# Designing an antibody against Helicobacter GTP cyclohydrolase

The target, GTP cyclohydrolase from Helicobacter: MNKLFLIKITYIKPIEIVEKIRPMHRDYLKEGYKNKLLLLSGPHKEYNNKLGGIIIGKFKDMAQADNFAKNDPFYLNQTATYEIIEFEAVLFDNTLEKLFCNE

The starting antibody Fv, with heavy (H:) and light (L:) chains each numbered sequentially: VH: EVQLQQSGAELVRPGASVKLSCKASGYTSTNYIMHWVKQTPVHGLEWIGAILISNGSTVYNQKFKGKATLTADISSTTAYMELRSLTSEDSAVYFCISEDLEDPPVYWGQGTTLTVSS VL: DIVMTQSPSSLAVSAGEKVTLSCKSSQSLYSRYLGEHLLAWYQQKPGLSPTLLIYWYDKRASGVPDRFTGSGSGTDFTLTITSVQAEDLAVYYCKQEFDTQTFGGGTKLEIK

The two are predicted to dock like this:
């Protein structure tokens, strides 16, 4: 049974460098969607003078989520840090049921 | 200070493959991206793709997926582009372009002419 | 895919004249992260590799003379050369870097 994870990316290099690597990062995420691991992702608005992104995905366990994060071009170039939080979808809009439920 | 030296002109037959090289000098680290561009009189400049030298991550123009493969050898500071199943449409001048991650300048190689002829 | 359209395709002017080259994109090139439009201008002199003139729509690359000025917003971009010199004979390309990269078709500038 796959579990839900929030992966919060926080950039630790100047945004100019981040923007140069972003095409490789986007291509890596496209593979995550193709492999049915990712549900949605995107940059978040600036918060506490920090920029980054959010990924929501379905992984077998924390080890799989961590491995996915550590193969991201941003991670490989030491461009971002990652916080990974497992969570449970308890309440959700009916249109999202098939995305959250593994059946 | 940064210089890109591309491999010499190639004359190849249709159906063959070719591997073009681009040697970078003047970088103090592997923190740069190597891009490849095709130039023809008809289509002008076309971006093929890019490789992040430090870890080999790539991204391609969809038009060139399956045609081009980008690799790099960190120890020799050389980037490579392999073109497969060559046709006359692949005849062009190919440029490599380095983009430093930390600085705005980009550097262009001198170009490699590929001629695909039966 | 972002389409880049340059106009005119060619022009000829006398030295000292002001010229304006147009580049239009099929969608906005504005990066919210950089606060810049991700548009570059390149100069390719006959027989040579292209060289960078302008990055992030209006930033001159190192060593580029002040007579070259980039401007624009959204989808409409302009390269202005305020006093054309004989050495400015070249093809000028715009390139977007917002989503992968796409070049425009180029504008050939000739000096009478």
């Amino acid at each position: 049974m796959n579990k839900l994870f929030l992966i919060k990316i926080t950039y630790i290099k100047p945004i100019e460098i981040v923007e140069k690597i972003r095409p490789m990062h986007r291509d890596y995420l496209k593979e995550g969607y193709k492999n049915k691991l990712l549900l949605l992702s995107g940059p978040h608005k600036e918060y506490n003078n920090k920029l980054g992104g959010i990924i929501i995905g379905k992984f077998k366990d924390m080890a799989q989520a961590d491995n996915f994060a550590k193969n991201d071009p941003f991670y490989l170039n030491q461009t971002a840090t990652y916080e990974i939080i497992e969570f449970e979808a308890v309440l959700f809009d009916n249109t999202l049921e098939k995305l959250f439920c593994n059946e | 200070e940064v210089q890109l030296q591309q491999s010499g002109a190639e004359l190849v037959r249709p159906g063959a493959s070719v591997k073009l090289s681009c040697k970078a000098s003047g970088y103090t680290s592997t923190n740069y991206i190597m891009h490849w561009v095709k130039q023809t009189p008809v289509h002008g400049l076309e971006w093929i793709g890019a490789i992040l030298i430090s870890n080999g991550s790539t991204v391609y123009n969809q038009k060139f997926k399956g045609k081009a493969t980008l690799t790099a050898d960190i120890s020799s500071t050389t980037a490579y582009m392999e073109l497969r199943s060559l046709t006359s449409e692949d005849s062009a001048v190919y440029f490599c372009i380095s983009e430093d991650l930390e600085d705005p300048p980009v550097y262009w190689g001198q170009g490699t002419t590929l001629t695909v002829s039966s | 895919d972002i389409v880049m359209t340059q106009s005119p395709s060619s022009l000829a002017v006398s030295a000292g004249e002001k010229v304006t080259l147009s580049c239009k994109s099929s969608q906005s090139l504005y990066s919210r992260y950089l606060g810049e439009h991700l548009l570059a201008w390149y100069q390719q002199k006959p027989g040579l590799s292209p060289t960078l003139l302008i990055y992030w729509y209006d930033k001159r690359a190192s060593g580029v003379p002040d007579r070259f000025t980039g401007s624009g917003s959204g989808t409409d971009f302009t390269l202005t050369i305020t006093s054309v010199q004989a050495e400015d004979l070249a093809v000028y390309y715009c390139k977007q870097e917002f989503d992968t990269q796409t070049f425009g078709g180029g504008t050939k500038l000739e000096i009478k």

Every structure and binding outcome here was predicted by computer, and none was measured.

## The hydrophobic contacts

When we introduced H:Leu52Asn/L:Leu34Val, what we saw was far looser predicted binding. H:Leu52 had rested against the target's Ile21, Met24 and Asn77, and L:Leu34 against its Ile15, Glu16 and Glu19. The model could not place this candidate reliably. Making one leucine polar and shortening the other probably weakened two greasy contacts at once.

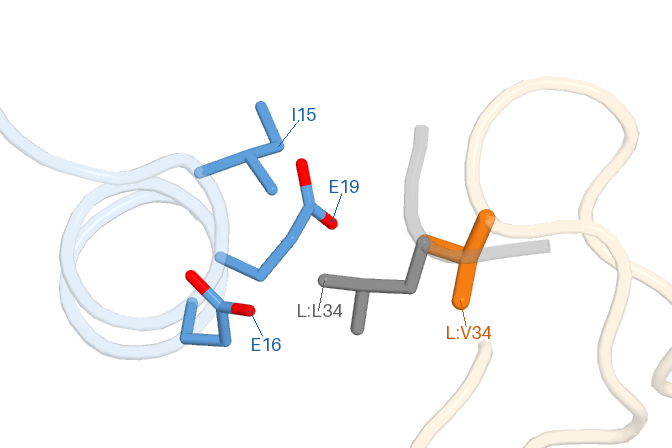
L:Leu34Val laid onto the earlier pose near Ile15, Glu16 and Glu19, with the old side chain gray, the new one orange and target residues blue. The close-ups each come from a single predicted structure, whose polar contacts are dashed; some don't hold up in repeat predictions, and the text doesn't count them.

So here was the deal with H:Val59Phe/H:Glu99Trp: it was predicted to bind much worse. H:Val59 had touched the target's Pro23, Met24 and Asp27, while H:Glu99 lay along its Lys20. No trustworthy pose emerged. Two big rings may have crowded the site, and tryptophan also removed a negative charge beside that lysine.

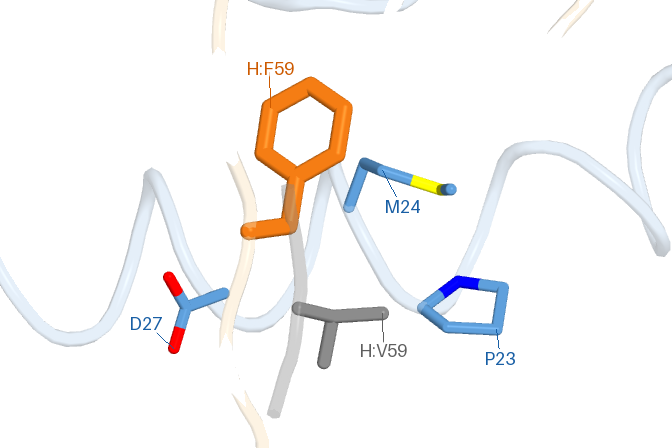
H:Val59Phe laid onto the earlier pose, with the target's Pro23, Met24 and Asp27.

In this binder, H:Asp103Gly/L:Ser31Phe/L:Phe98Leu reduced predicted binding. H:Gly103 kept the backbone hydrogen bond to the target's Lys20, and L:Leu98 gave up a faint touch on its Arg26. L:Phe31 gained contact with the target's Ile15 and Glu19, but neighboring L:Tyr33 lost Glu19 and Arg22. So the new ring may simply have competed with an existing one.

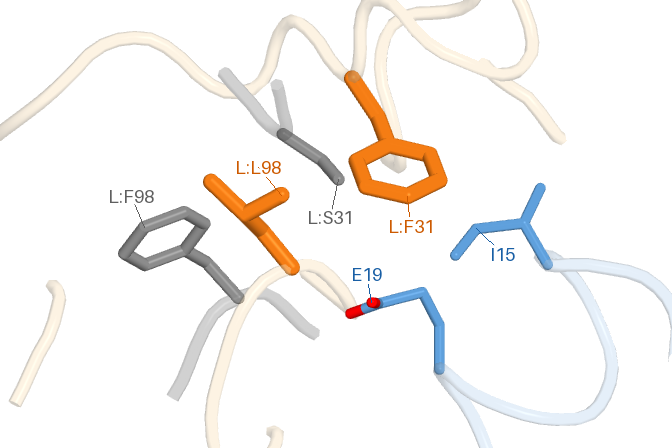
L:Ser31Phe and L:Phe98Leu, with the target's Ile15 and Glu19.

With H:Leu52Phe/H:Asn55Asp, we saw far looser modelled binding and no dependable pose. Both positions lie in CDR-H2, where H:Asn55 had leaned on the target's Leu76. A charge may have been unwelcome against that leucine, or the ring too bulky for the spot H:Leu52 had filled.

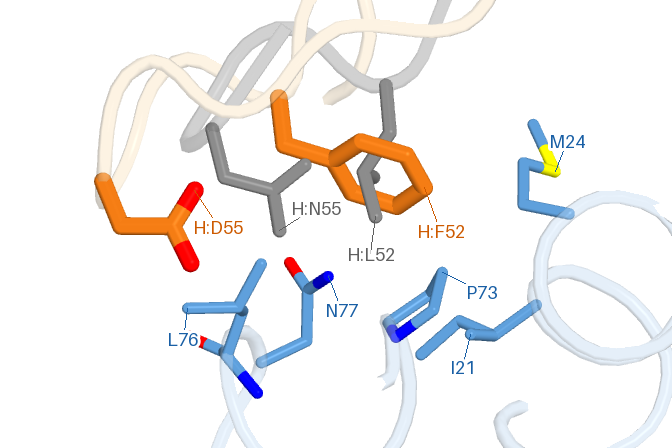
H:Leu52Phe and H:Asn55Asp, with the target's Ile21, Met24, Pro73, Leu76 and Asn77.

## CDR-H3 and the surrounding loops

The H:Leu101Gly/L:Arg32Pro candidate was expected to bind much worse. H:Leu101 had covered the target's Lys20 and Ile21, and L:Arg32 had sat near a like charge, the target's Lys45. The complex became uncertain. Any relief from that repulsion was presumably outweighed by losing the leucine side chain or by proline bending CDR-L1.

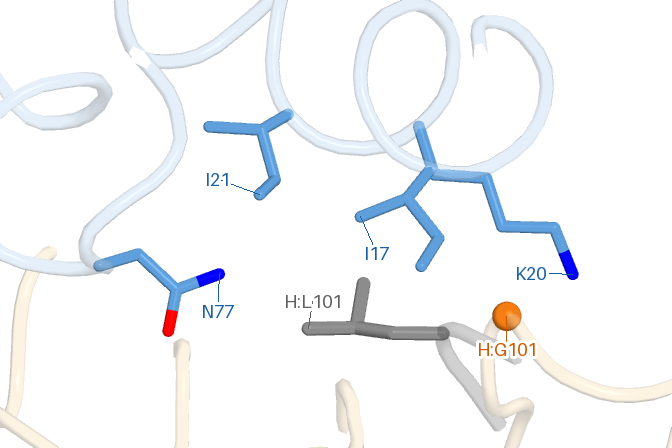
H:Leu101Gly, with the target's Ile17, Lys20, Ile21 and Asn77.

H:Leu52Phe/H:Leu101Val sharply reduced predicted binding, again leaving no reliable pose. Both leucines had met the target's Ile21. Notice that the replacements were still hydrophobic, which suggests that shape mattered too, though we could not say at which position.

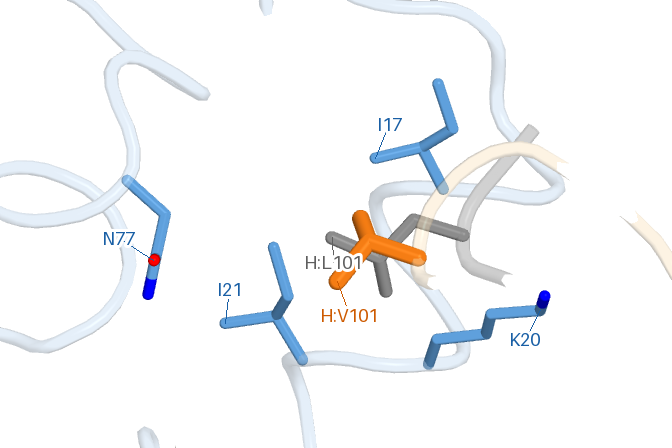
H:Leu101Val, with the target's Ile17, Lys20, Ile21 and Asn77.

When we introduced H:Asp100Pro/L:Ala61Ile, we saw tighter predicted binding, and this became the baseline. H:Pro100 kept the backbone hydrogen bond to the target's Lys20, and next door H:Glu99 gained a salt bridge to the same lysine. L:Tyr33 lost the target's Arg22, while L:61 made no lasting contact before or after. Proline restricts the backbone, so perhaps it held CDR-H3 in a shape that suited the lysine.

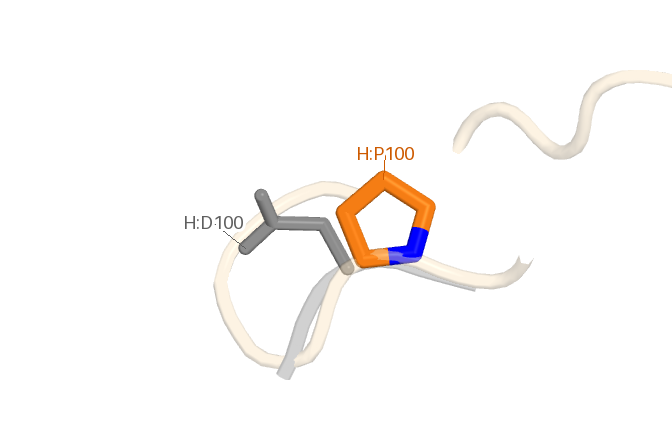
H:Asp100Pro, with no target residue close enough to draw.

Here was the deal with H:Ala50Val/H:Ser54Ile/L:Ser31Asp: it bound far worse than that baseline in the model, with no convincing pose. H:Ser54 had hydrogen-bonded to the target's Asn77, which an isoleucine side chain cannot do. H:Ala50 had grazed the target's Met24 and L:Ser31 its Glu19. Valine may have crowded the methionine, and aspartate may have repelled the glutamate.

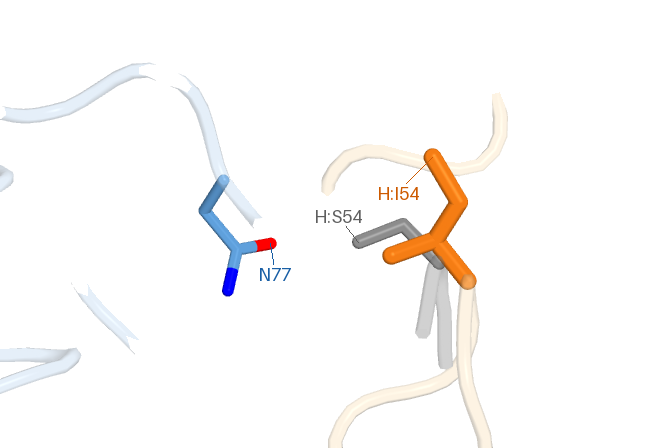
H:Ser54Ile, with the target's Asn77.

In this binder, H:Pro105Ala/L:Phe98His boosted predicted binding, and we carried both mutations into the baseline. L:Phe98 had only brushed the target's Arg26, and neither new residue touched the target consistently. The contacts did not explain this gain.

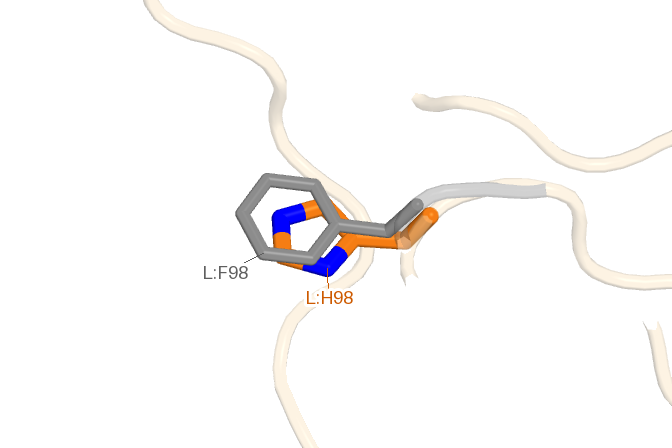
L:Phe98His, with no target residue within drawing range.

With H:Glu99Ser/H:Pro104Ser, we saw much looser computed binding and an unresolved pose. H:Glu99 had supplied both packing and the salt bridge to the target's Lys20, which H:Pro104 only skimmed. Serine is too short and lacks the charge to replace that glutamate, and losing the proline may also have slackened the loop.

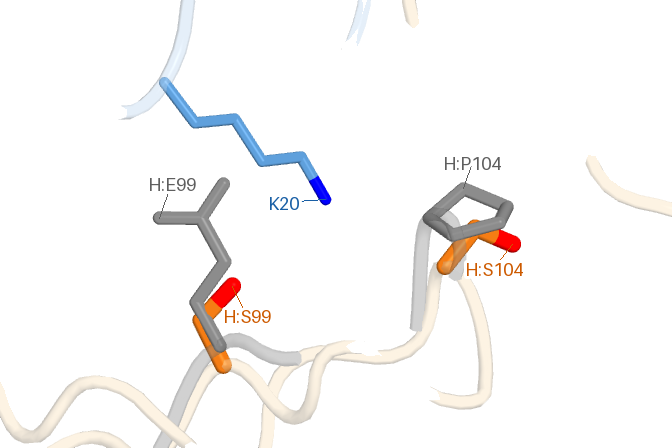
H:Glu99Ser and H:Pro104Ser laid onto the earlier pose, with the target's Lys20.

## Across the heavy and light chains

The H:Asn31Arg/L:Tyr33Gly candidate was predicted to bind far worse, and it could not be positioned with confidence. L:Tyr33 had spread over the target's Ile15, Glu19 and Pro43, whereas H:Asn31 had just reached its Asn77. Deleting that broad ring seemed the likelier cause, though the long arginine could have contributed.

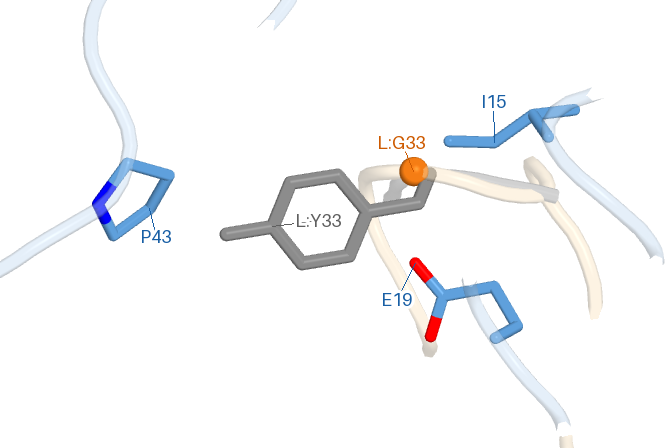
L:Tyr33Gly, with the target's Ile15, Glu19 and Pro43.

H:Leu52Glu/H:Leu101Met greatly reduced modelled binding and gave no credible pose. In the baseline, H:Leu52 met the target's Ile21 and Asn77. H:Leu101 nestled against its Ile17, Lys20 and Ile21, with a backbone hydrogen bond to the lysine. Burying a charge beside isoleucine was probably costly, and flexible methionine may have been a poor substitute for branched leucine.

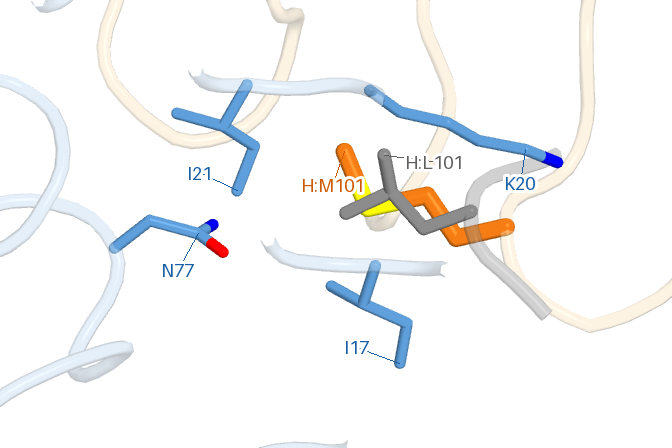
H:Leu101Met laid onto the earlier pose, with the target's Ile17, Lys20, Ile21 and Asn77.

When we introduced H:Asn31Ser/H:Ser57Thr, we saw looser predicted binding. H:Ser31 no longer reached the target's Asn77, while H:Thr57 kept serine's contacts with Met24 and Pro73. But look at the neighbors: H:Leu52 traded the target's Ile21 for Met24, and H:Val59 lost its Pro23. One extra methyl group may have nudged CDR-H2 out of position.

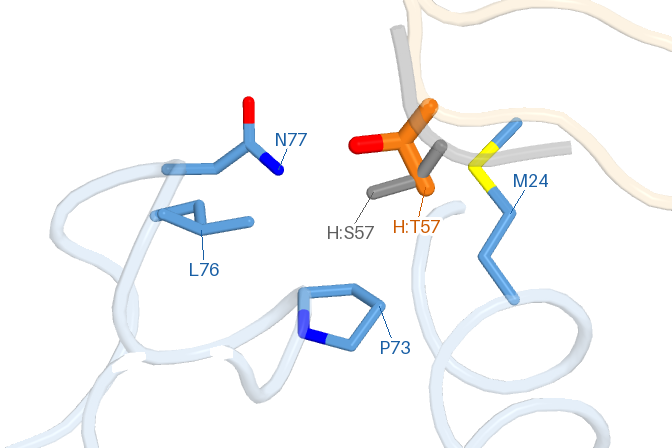
H:Ser57Thr, with the target's Met24, Pro73, Leu76 and Asn77.

So here was the deal with H:Pro100Gly/L:Tyr33Phe: it was expected to bind worse. H:Gly100 retained the backbone hydrogen bond to the target's Lys20, and L:Phe33 still covered its Ile15, Glu19 and Pro43. The contacts offered no explanation, although glycine could have made CDR-H3 floppier.

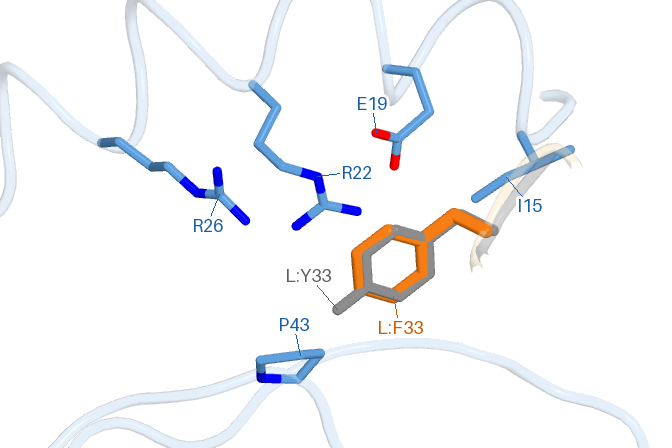
L:Tyr33Phe, with the target's Ile15, Glu19, Arg22, Arg26 and Pro43.

In this binder, L:Ser31Asn/L:Tyr33Phe/L:Thr100Gly boosted predicted binding and became the baseline. Where serine had made no lasting contact, L:Asn31 hydrogen-bonded to the target's Glu19. L:Phe33 kept tyrosine's contacts and added the target's Arg22, while L:100 remained out of contact. A neutral amide plausibly suited the glutamate better than the ring or acid tried earlier. And since L:Tyr33Phe appeared here too, the previous loss may have owed more to H:Pro100Gly.

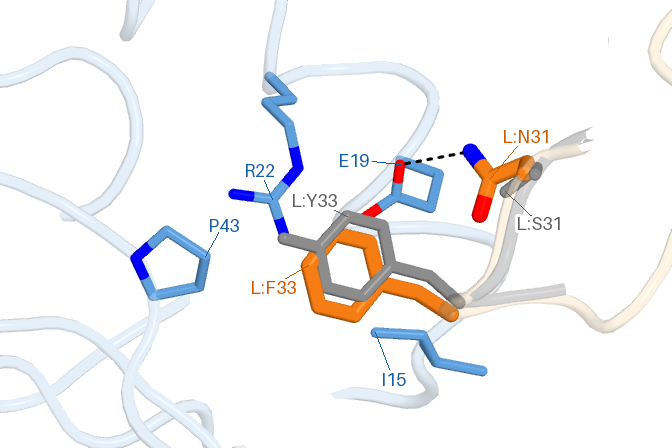
L:Tyr33Phe and L:Ser31Asn, with the target's Ile15, Glu19, Arg22 and Pro43.

## The whole interface

That candidate was the best overall, with a confidently modelled interface and far better predicted binding than the start. It carried H:Asp100Pro/H:Pro105Ala and L:Ser31Asn/L:Tyr33Phe/L:Ala61Ile/L:Phe98His/L:Thr100Gly.

Its sequence: VH: EVQLQQSGAELVRPGASVKLSCKASGYTSTNYIMHWVKQTPVHGLEWIGAILISNGSTVYNQKFKGKATLTADISSTTAYMELRSLTSEDSAVYFCISEPLEDPAVYWGQGTTLTVSS VL: DIVMTQSPSSLAVSAGEKVTLSCKSSQSLYNRFLGEHLLAWYQQKPGLSPTLLIYWYDKRISGVPDRFTGSGSGTDFTLTITSVQAEDLAVYYCKQEHDGQTFGGGTKLEIK

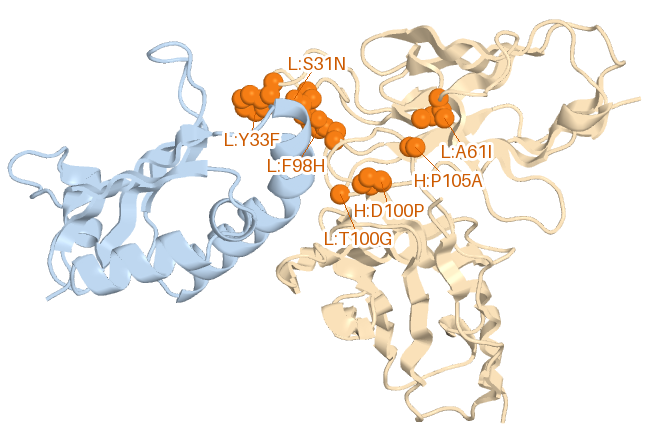
The final complex, with the target pale blue, the binder pale orange and side chains that differ from the start as orange spheres.

So what did this target want? Mutations always came in groups, so the lessons for single positions are inferences. Around the target's Lys20, the predictions favored an acid at H:99 for the salt bridge, with backbone hydrogen bonds from H:Pro100 and H:Asp103. Over its Ile17, Ile21 and Met24, they favored well-fitted aliphatic side chains: H:Leu101, H:Leu52, H:Ile33 and H:Val59. Small polar residues suited the stretch from the target's Pro73 to Asn77, namely H:Ser54, H:Asn55 and H:Ser57. The final model also paired framework H:Lys65 with the target's Asp27.

On the light chain, the predictions favored an aromatic ring at L:33 and leucine at L:34 over the target's Ile15 and Glu19, with a neutral hydrogen-bond donor at L:31 and L:Trp56 against the target's Glu16. They argued against replacing the contact leucines, adding bulk or negative charge to CDR-H2, stripping the ring from L:33, putting glycine in CDR-H3, and removing the acid beside the target's Lys20.